# A helical minibinder against a Bacteroides type I restriction-modification specificity protein

Target sequence: MSKLKELIQKHCPNGVKYKKLGDFCEIKTGKGITKSDATLGGTYPIISGGQSPMGYYHTFNREANTVTISRVGAYAGFVNYIKELFYLNDKCFSVIPTSEKVSTLFLFYVLKNMESKIKELQSEGGVPTINTTKVSNIEIPLPPFEIQEEVVRILEHFTKLQTELQTELQTRKEQYEYYRNELLSFQKITEE

Starting binder sequence: DDDFDDFDDDIDKLRILSAIISSFYDKVFKYIEDLFNNGGDTDDDEDLEELKEEAIELLEEFR

In silico complex, binder last:
């Protein structure tokens, strides 16, 4: 019997309780920034409505290890986990637990799994936008912390395997391009 | 030239493995959700362990 199953049978024999996100998280947008401000550069990624940083900035307004949900744009509802200090702009929410009894990684995995439902919260017509009230009303399962940690441990194992495979795939693609270019250069030299 | 073919095969195998691991992740999450909803009252513990074993075997086969 798995450790997760034992913990759930012990602590939640009648099932895990669901809670509204706004009841145990601080949900806030970041602050606006212009492209001219962003071109000054820096070391802190600017997290906006897209799937990748908008640029880099000289200061931060959010701590590392923070869950974000894109608020505005084509990717509204995109769930992310930022492992470094960053600057959040007004096109994106941070979702931060208000209690140390809530694992931020657990929060991320649960929200990421329901990303398609979160994207359905966006406005119709115009630029897609999700309002704070709709994010606050998202209901997620919130078991005791020990169960959260075991879920994170299990899911991190598979995420690590996936990341290792993607990294190896990228390395093999780069090696392939290198050898291909070397062989084509050698063949051109020896063509007669 | 055989080196190019070997790299192409490896890239294809890695792509397939990545897709298989992603499918197992979805199944593992579904299993966790079922446990949450049924209070741990399920007979599917062996399925989770089998998924882990299959993922490990596939990675070892690639080596």
């Amino acid at each position: 019997m798995s450790k997760l199953k034992e913990l759930i049978q012990k602590h939640c024999p009648n099932g895990v309780k669901y809670k509204k996100l706004g009841d145990f998280c601080e949900i806030k947008t970041g602050k606006g920034i212009t492209k001219s401000d962003a071109t000054l550069g820096g070391t802190y990624p600017i997290i906006s409505g897209g799937q990748s940083p908008m640029g880099y900035y000289h200061t931060f307004n959010r701590e590392a290890n923070t869950v974000t949900i894109s608020r505005v744009g084509a990717y509204a509802g995109f769930v992310n986990y930022i492992k470094e200090l960053f600057y959040l702009n007004d096109k994106c929410f941070s979702v931060i637990p208000t209690s140390e009894k809530v694992s931020t990684l657990f929060l991320f995995y649960v929200l990421k799994n329901m990303e398609s439902k979160i994207k359905e919260l966006q406005s119709e017509g115009g630029v897609p936008t999700i309002n704070t009230t709709k994010v606050s009303n998202i209901e997620i399962p919130l078991p005791p912390f020990e169960i959260q940690e075991e879920v994170v441990r299990i899911l991190e194992h598979f995420t690590k395997l996936q990341t290792e495979l993607q990294t190896e795939l990228q390395t093999r693609k780069e090696q392939y391009e290198y050898y291909r270019n070397e062989l084509l250069s050698f063949q051109k030299i020896t063509e007669e | 030239d055989d080196d190019f073919d070997d790299f192409d095969d490896d890239i294809d195998k890695l792509r397939i493995l990545s897709a298989i691991i992603s499918s197992f992740y979805d199944k593992v999450f579904k299993y966790i959700e079922d446990l949450f909803n049924n209070g741990g009252d399920t007979d599917d513990d062996e399925d989770l362990e089998e998924l882990k074993e299959e993922a490990i075997e596939l990675l070892e086969e690639f080596r």

The target is a Bacteroides protein containing a type I restriction-modification DNA specificity domain, and the sequence may represent only part of it. The site runs along a helical stretch from Ile147 to Leu183 and extends into a largely nonpolar patch that includes target Leu4, Ile8, Val16, Phe106 and Pro141. The 63-residue binder has two helices joined by a loop, with helix 1 making most of the starting contacts.

All structures and effects described here come from computational prediction, and no binding was measured. Each design is built from the working design, the best so far, and replaces it only if predicted to be better. Mutations are always in the binder, and residues numbered above 100 always belong to the target.

## The amino terminus and the interhelical loop

Asp1Phe replaces the binder's terminal residue, which only grazes Leu183. Predicted affinity is essentially unaltered, and the mutation is not kept. The phenylalanine makes the same marginal contact, probably because a chain end is too mobile to bury a ring.

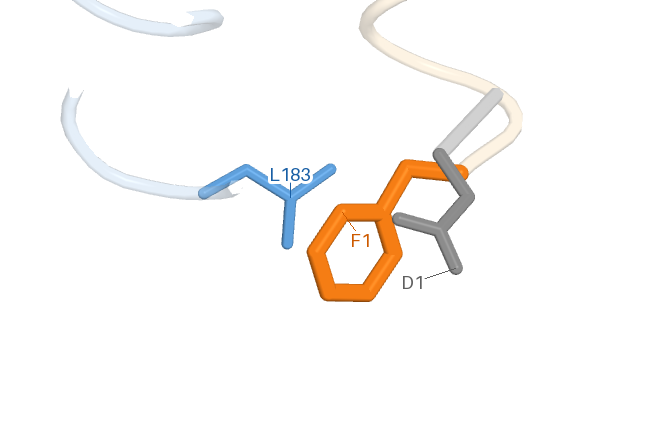
Asp1Phe beside target Leu183, with the old side chain in gray, the new one in orange and target residues in blue. These views use one predicted model apiece and draw its polar contacts as dashes; some don't hold up in repeat predictions, and the text doesn't count them.

Asp10Ile, Ile11Met and Glu33Asn are made together in helix 1. Binder Asp10 forms a salt bridge with Arg172, Ile11 packs against Leu169 and Lys173, and Glu33 hydrogen-bonds to Asn113. With all three applied, modelled binding is roughly maintained, and the working design stands. Positions 10 and 11 lose steady contact, and Asn33 only brushes Asn113. Helix 2 may compensate, as binder Leu59 gains Glu164 and Phe62 engages Arg172.

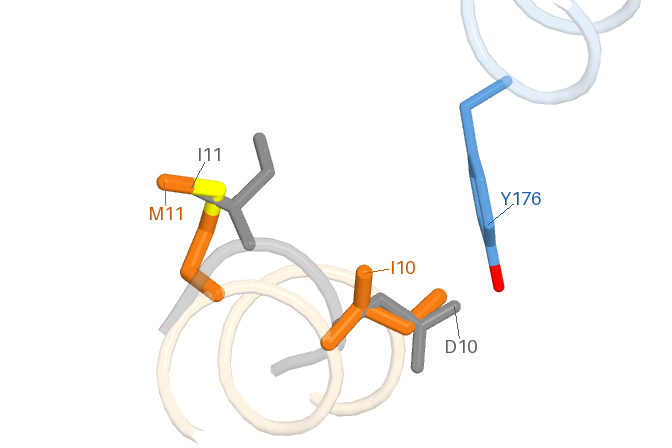
Ile11Met and Asp10Ile near target Tyr176, with the old binder overlaid on the new pose.

The next design combines Asp45Gln in the loop with Lys52Gln and Phe62Leu in helix 2. Binder Asp45 pairs with target Lys5, while Lys52 and Phe62 lie just within reach of Phe158 and Arg172, respectively. If tested, this design is expected to come out behind the working design, so it is dropped. Neutral Gln45 cannot form the salt bridge, Gln52 settles against Phe158, and Leu62 stays marginal. Helix 1 also loses packing on Lys173 and Leu155. The cost cannot be assigned to one mutation.

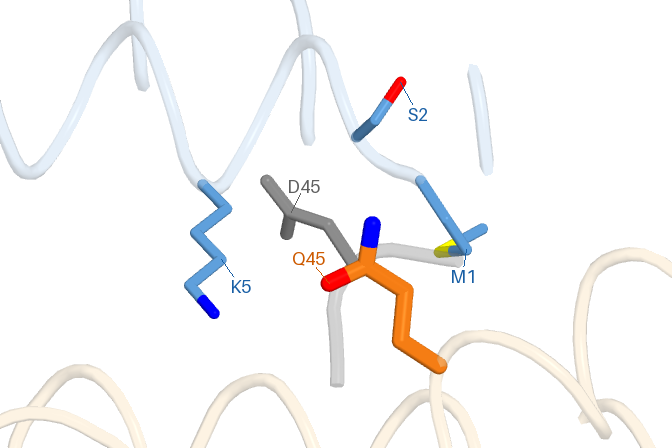
Asp45Gln with target Met1, Ser2 and Lys5, the old binder superimposed on the new pose.

## The aromatic face of helix 1 and its exit

Tyr25Val shrinks a mid-helix residue that rests on Leu155 and Phe158. Computed affinity stays about the same, and tyrosine is retained. Valine keeps Phe158 but not Leu155, and the binder's Phe29 and Glu33 lose Val110 and Asn113, respectively. The large ring appears dispensable in this background.

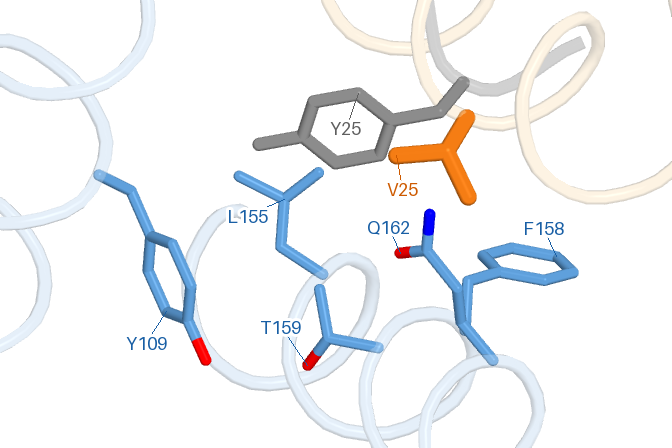
Tyr25Val among target Tyr109, Leu155, Phe158, Thr159 and Gln162.

Phe7Asn puts a small polar side chain in place of a ring that lies against Gln175, Tyr176 and Tyr179. Binding is predicted to hold, and the working design is unchanged. Asparagine keeps only Tyr176. Binder Phe4 covers the same tyrosines, which may make a second ring redundant.

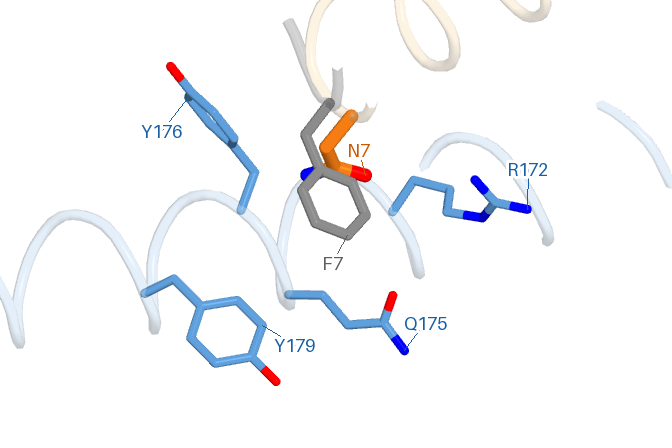
Phe7Asn with target Arg172, Gln175, Tyr176 and Tyr179.

Tyr25Gly removes the side chain over Leu155 and Phe158 altogether. This design is expected to come out level with the working design and is set aside. Glycine only grazes Gln162, and the pose shifts: binder Ile21 gains Leu169 and a backbone hydrogen bond to Gln162, while Phe4 leaves Tyr176, Tyr179 and Arg180. The binder seems able to reseat itself, trading one set of contacts for another.

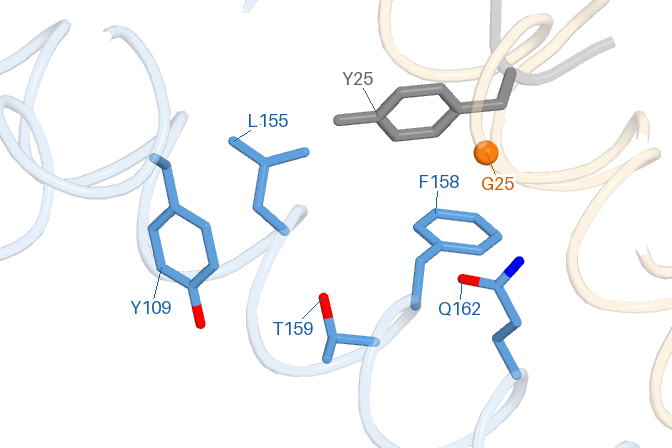
Tyr25Gly with target Tyr109, Leu155, Phe158, Thr159 and Gln162.

Asn38Gln lengthens a residue at the end of helix 1 that scarcely reaches target Pro13. Predicted affinity is about unchanged, so asparagine stays. Glutamine is just as peripheral. The salt bridge from binder Asp45 to target Lys5 disappears without evident cost, suggesting that it is not essential.

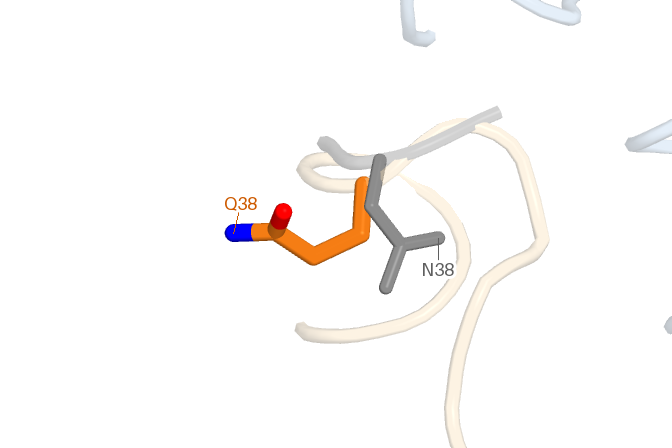
Asn38Gln, with no target residue near enough to be drawn.

Phe29Tyr adds a hydroxyl to a ring nestled among Tyr109, Val110, Asn113 and Leu155. Modelled binding is maintained, and the mutation is not adopted. Tyrosine keeps Asn113 and Leu155 alone, and binder Glu33 loses its hydrogen bond, while Leu48 gains Ile154. Either ring apparently suits this partly polar patch.

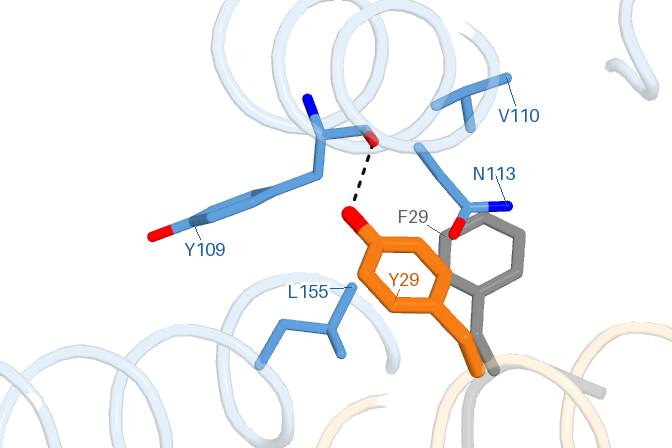
Phe29Tyr among target Tyr109, Val110, Asn113 and Leu155.

Gly40Lys alters the loop after helix 1, where the glycine backbone hydrogen-bonds to target Gln9. The design is predicted to fall behind the working design and is discarded. Lysine makes no steady contact, and the Asp45 salt bridge to target Lys5 also goes. Glycine can adopt backbone angles unfavorable to other residues, so the likely cause is a disturbed turn, possibly aggravated by added positive charge near that target lysine.

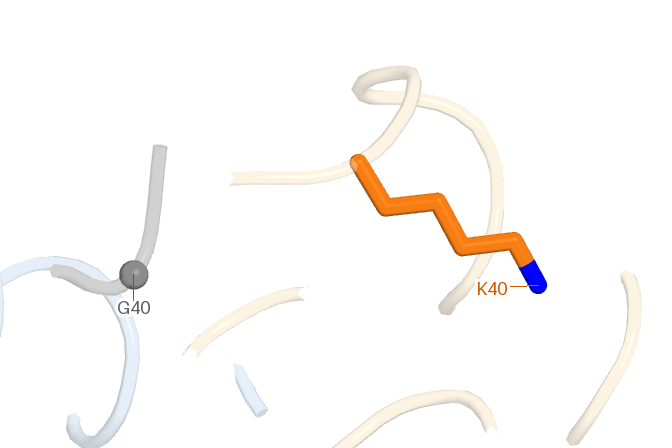
Gly40Lys, with the old binder overlaid on the new pose and no target residue close enough to show.

## Side chains along the length of helix 1

Phe4Leu, Val28Trp and Asn37Leu span the helix. Binder Phe4 contacts Tyr176, Tyr179, Arg180 and Leu183, Val28 touches Phe158, and Asn37 hydrogen-bonds to target Tyr18. Computed affinity for the set is about the same, and none is carried forward. The leucine at position 4 keeps Tyr176 and Leu183, Trp28 extends to Ile154, and Leu37 packs on the tyrosine in place of the hydrogen bond. Gains and losses may cancel.

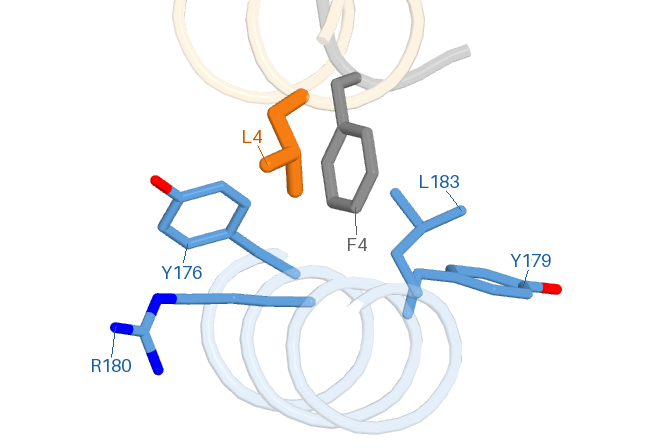
Phe4Leu with target Tyr176, Tyr179, Arg180 and Leu183.

Phe7Trp, Asp8Lys and Leu35Tyr come next. Binder Phe7 lies on Gln175, Tyr176 and Tyr179, Asp8 skims Tyr176, and Leu35 fits against target Leu4, Lys5 and Ile8. With these applied, predicted binding is sharply reduced, and the design is rejected. The model finds no reliable placement for the binder, so there are no new contacts to interpret. Crowding by the larger rings is plausible, as is an effect of the charge reversal, but none is isolated.

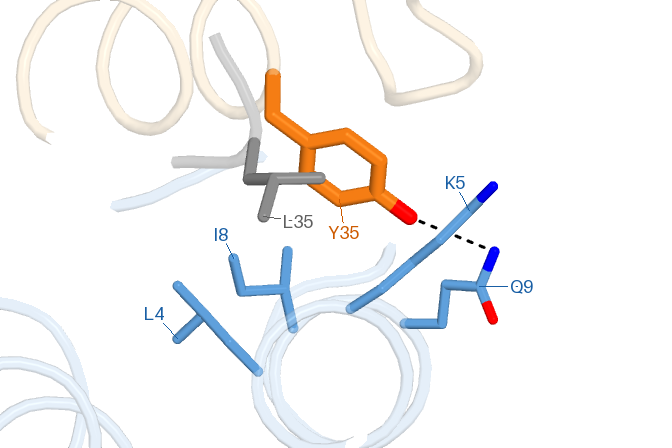
Leu35Tyr with target Leu4, Lys5, Ile8 and Gln9.

Phe24Leu changes a mid-helix ring that makes only glancing contact with Phe158. This design is expected to come out ahead, and it becomes the working design. Leucine packs properly against Phe158, and binder Ser18 gains a backbone hydrogen bond to Gln162. The smaller, more adaptable side chain probably fits the target ring better and lets the helix settle.

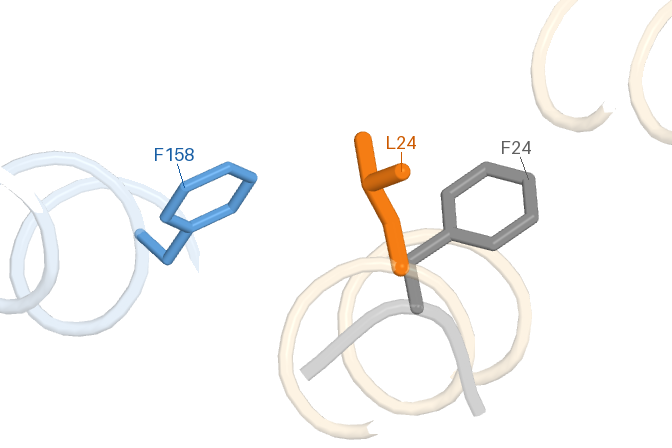
Phe24Leu beside target Phe158.

## Helix 2 against the long target helix

Ile56Glu introduces a charge at a helix 2 position with no stable target contact. Predicted affinity is essentially unaltered, so the working design keeps isoleucine. Glutamate packs against His157 and hydrogen-bonds to it, and binder Arg63 pairs with Glu164. However, binder Lys52, now against His157, also approaches the like-charged Arg153, and repulsion may offset the gains.

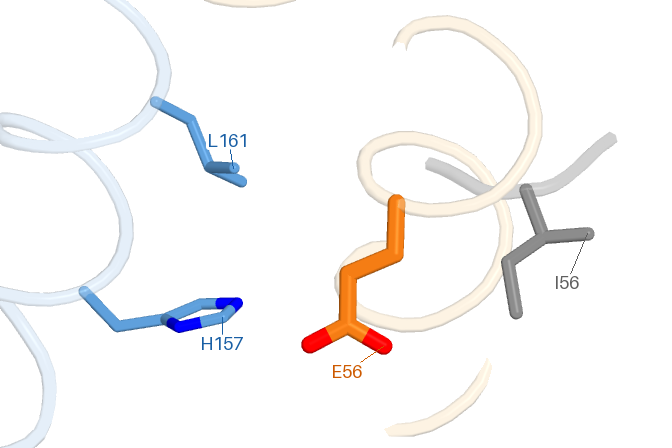
Ile56Glu with target His157 and Leu161, the old binder superimposed on the new pose.

Leu59Val shortens a residue that touches Leu161 in the starting design but has no consistent partner in the working design. Modelled binding is enhanced, and the mutation is carried forward. Valine packs on Leu161 and Leu165, while binder Lys52 gains His157, Ala55 gains Phe158 and Asp10 packs on Arg172. A compact nonpolar side chain likely allows helix 2 to lie closer to the target.

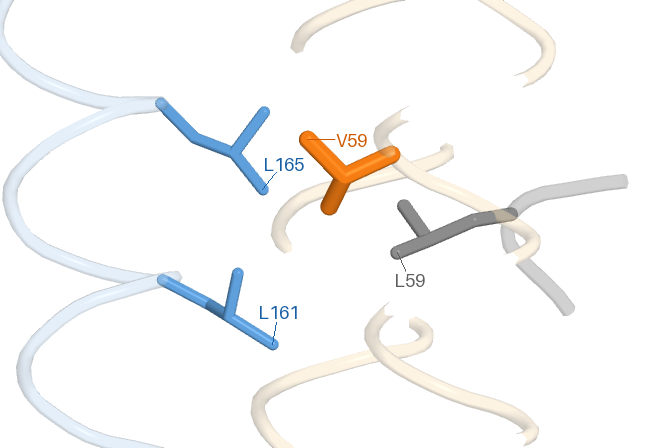
Leu59Val with target Leu161 and Leu165, the old binder overlaid on the new pose.

## The edges and center of the interface

Phe4Pro replaces the ring that now covers Tyr176, Tyr179 and Arg180. The design is predicted to finish level with the working design and is not kept. Proline touches only Leu183. It is often tolerated in the first turn of a helix, and the result suggests that aromatic packing at this end adds little.

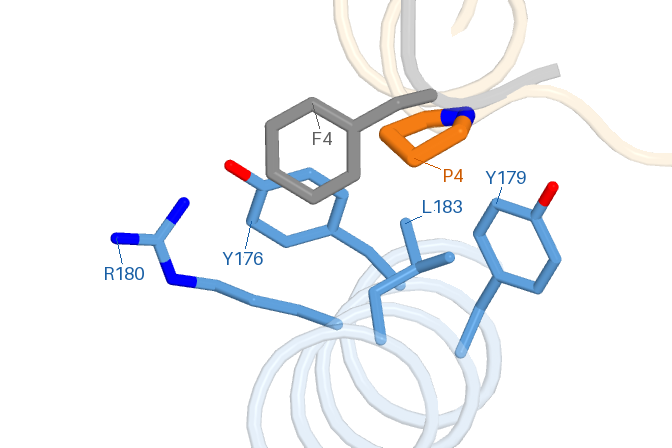
Phe4Pro with target Tyr176, Tyr179, Arg180 and Leu183.

Leu14Asn, Phe29Asn and Thr42Tyr are combined. Binder Leu14 packs against Glu168 and Leu169, Phe29 occupies the patch around Val110 and Leu155, and the Thr42 backbone hydrogen-bonds to target Lys5. Predicted affinity is severely compromised, and the set is discarded. No dependable pose emerges. Making two nonpolar contact residues polar at once is a likely cause, particularly as asparagine is a poor helix former, but the loop mutation may also contribute.

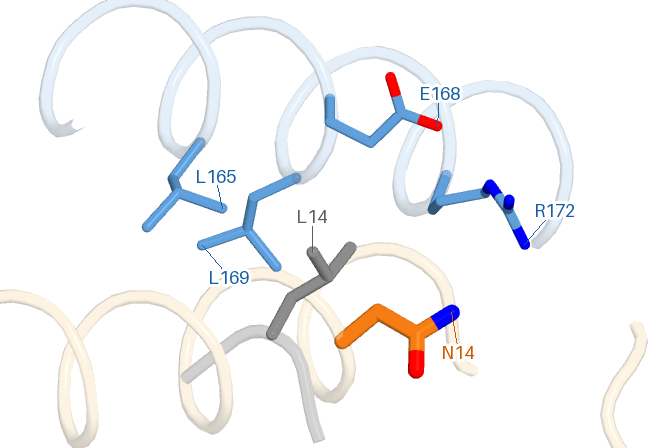
Leu14Asn with target Leu165, Glu168, Leu169 and Arg172, the variant placed on the earlier design's pose.

Tyr31Met changes a helix 1 residue in light contact with target Met1 and Lys5. Computed binding is maintained, and the working design stands. Methionine finds no lasting partner, consistent with a position on the rim that contributes little.

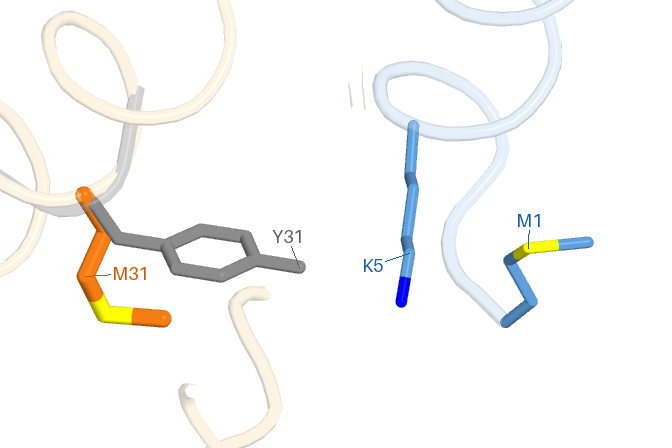
Tyr31Met near target Met1 and Lys5.

Asp1His, Lys52Met and Ile56Glu are made together. Binder Asp1 has no steady contact, Lys52 lies on His157 and Phe158, and Ile56 grazes Leu161. This design is expected to come out ahead of the working design, and all three mutations are kept. His1 remains free and Glu56 packs on His157. Met52 covers Ile154, His157 and Phe158, with a backbone hydrogen bond to His157. Binder Tyr25 takes over hydrogen bonding to Asn113 from Glu33.

Methionine offers a lysine-like reach without a positive charge near Arg153, which may explain why this set helps when Ile56Glu alone does not. The backgrounds differ and Lys52Met is not isolated, so the credit belongs to the combination.

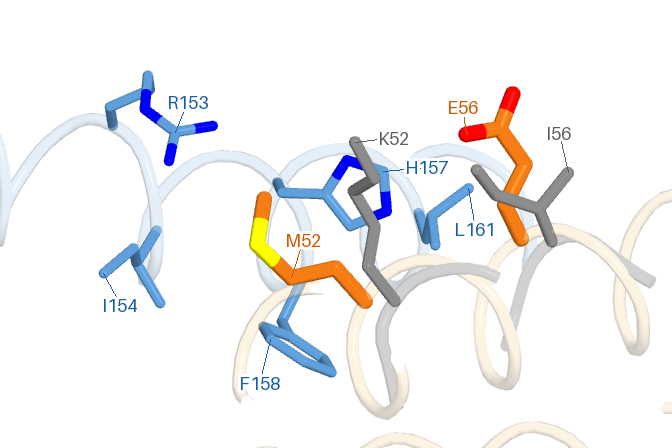
Lys52Met and Ile56Glu with target Arg153, Ile154, His157, Phe158 and Leu161.

## What the target wants from a binder

The best design carries Asp1His, Phe24Leu, Lys52Met, Ile56Glu and Leu59Val. Its interface is modelled with confidence, and it is predicted to bind far better than the starting design.

Final binder sequence: HDDFDDFDDDIDKLRILSAIISSLYDKVFKYIEDLFNNGGDTDDDEDLEELMEEAEELVEEFR

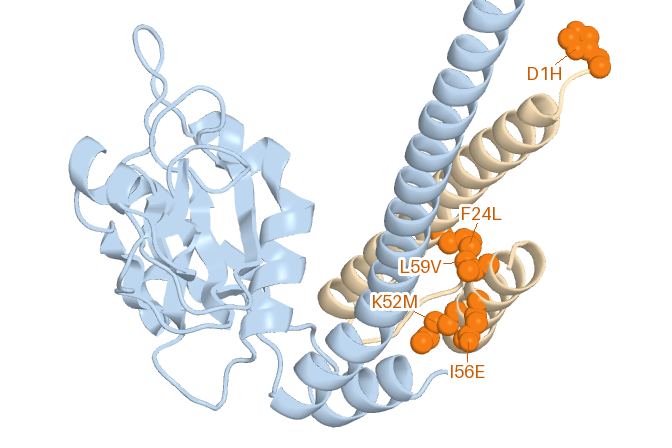
The final complex, with the target in pale blue, the binder in pale orange and side chains that differ from the start as orange spheres.

The predictions favor close nonpolar packing from both binder helices on the target strip formed by Ile154, Phe158, Leu161 and Leu165. The clearest evidence is for leucine at binder position 24 and valine at 59, each smaller than the residue it replaces. Methionine at 52 with glutamate at 56 suits the surface around His157, although glutamine at 52 appears in a design predicted to be weaker, so removing the charge may not suffice.

Helix 1 supplies the rest of the modelled core. Binder Leu14 lies on Leu169, a ring at 29 covers Leu155, and Ile32, Leu35 and Phe36 fill the patch around target Leu4, Ile8 and Val16. Binder Ser18 hydrogen-bonds to Gln162 and Gln166. Ser18, Ile32 and Phe36 are never varied, so their importance is inferred from structure alone. Positions 4, 7, 25 and 31 each tolerate the loss of a ring.

The predictions favor keeping glycine at binder position 40. They argue against pairing polar replacements at 14 and 29, and against enlarging 7 and 35 alongside a charge reversal at 8, though both warnings rest on combined mutations.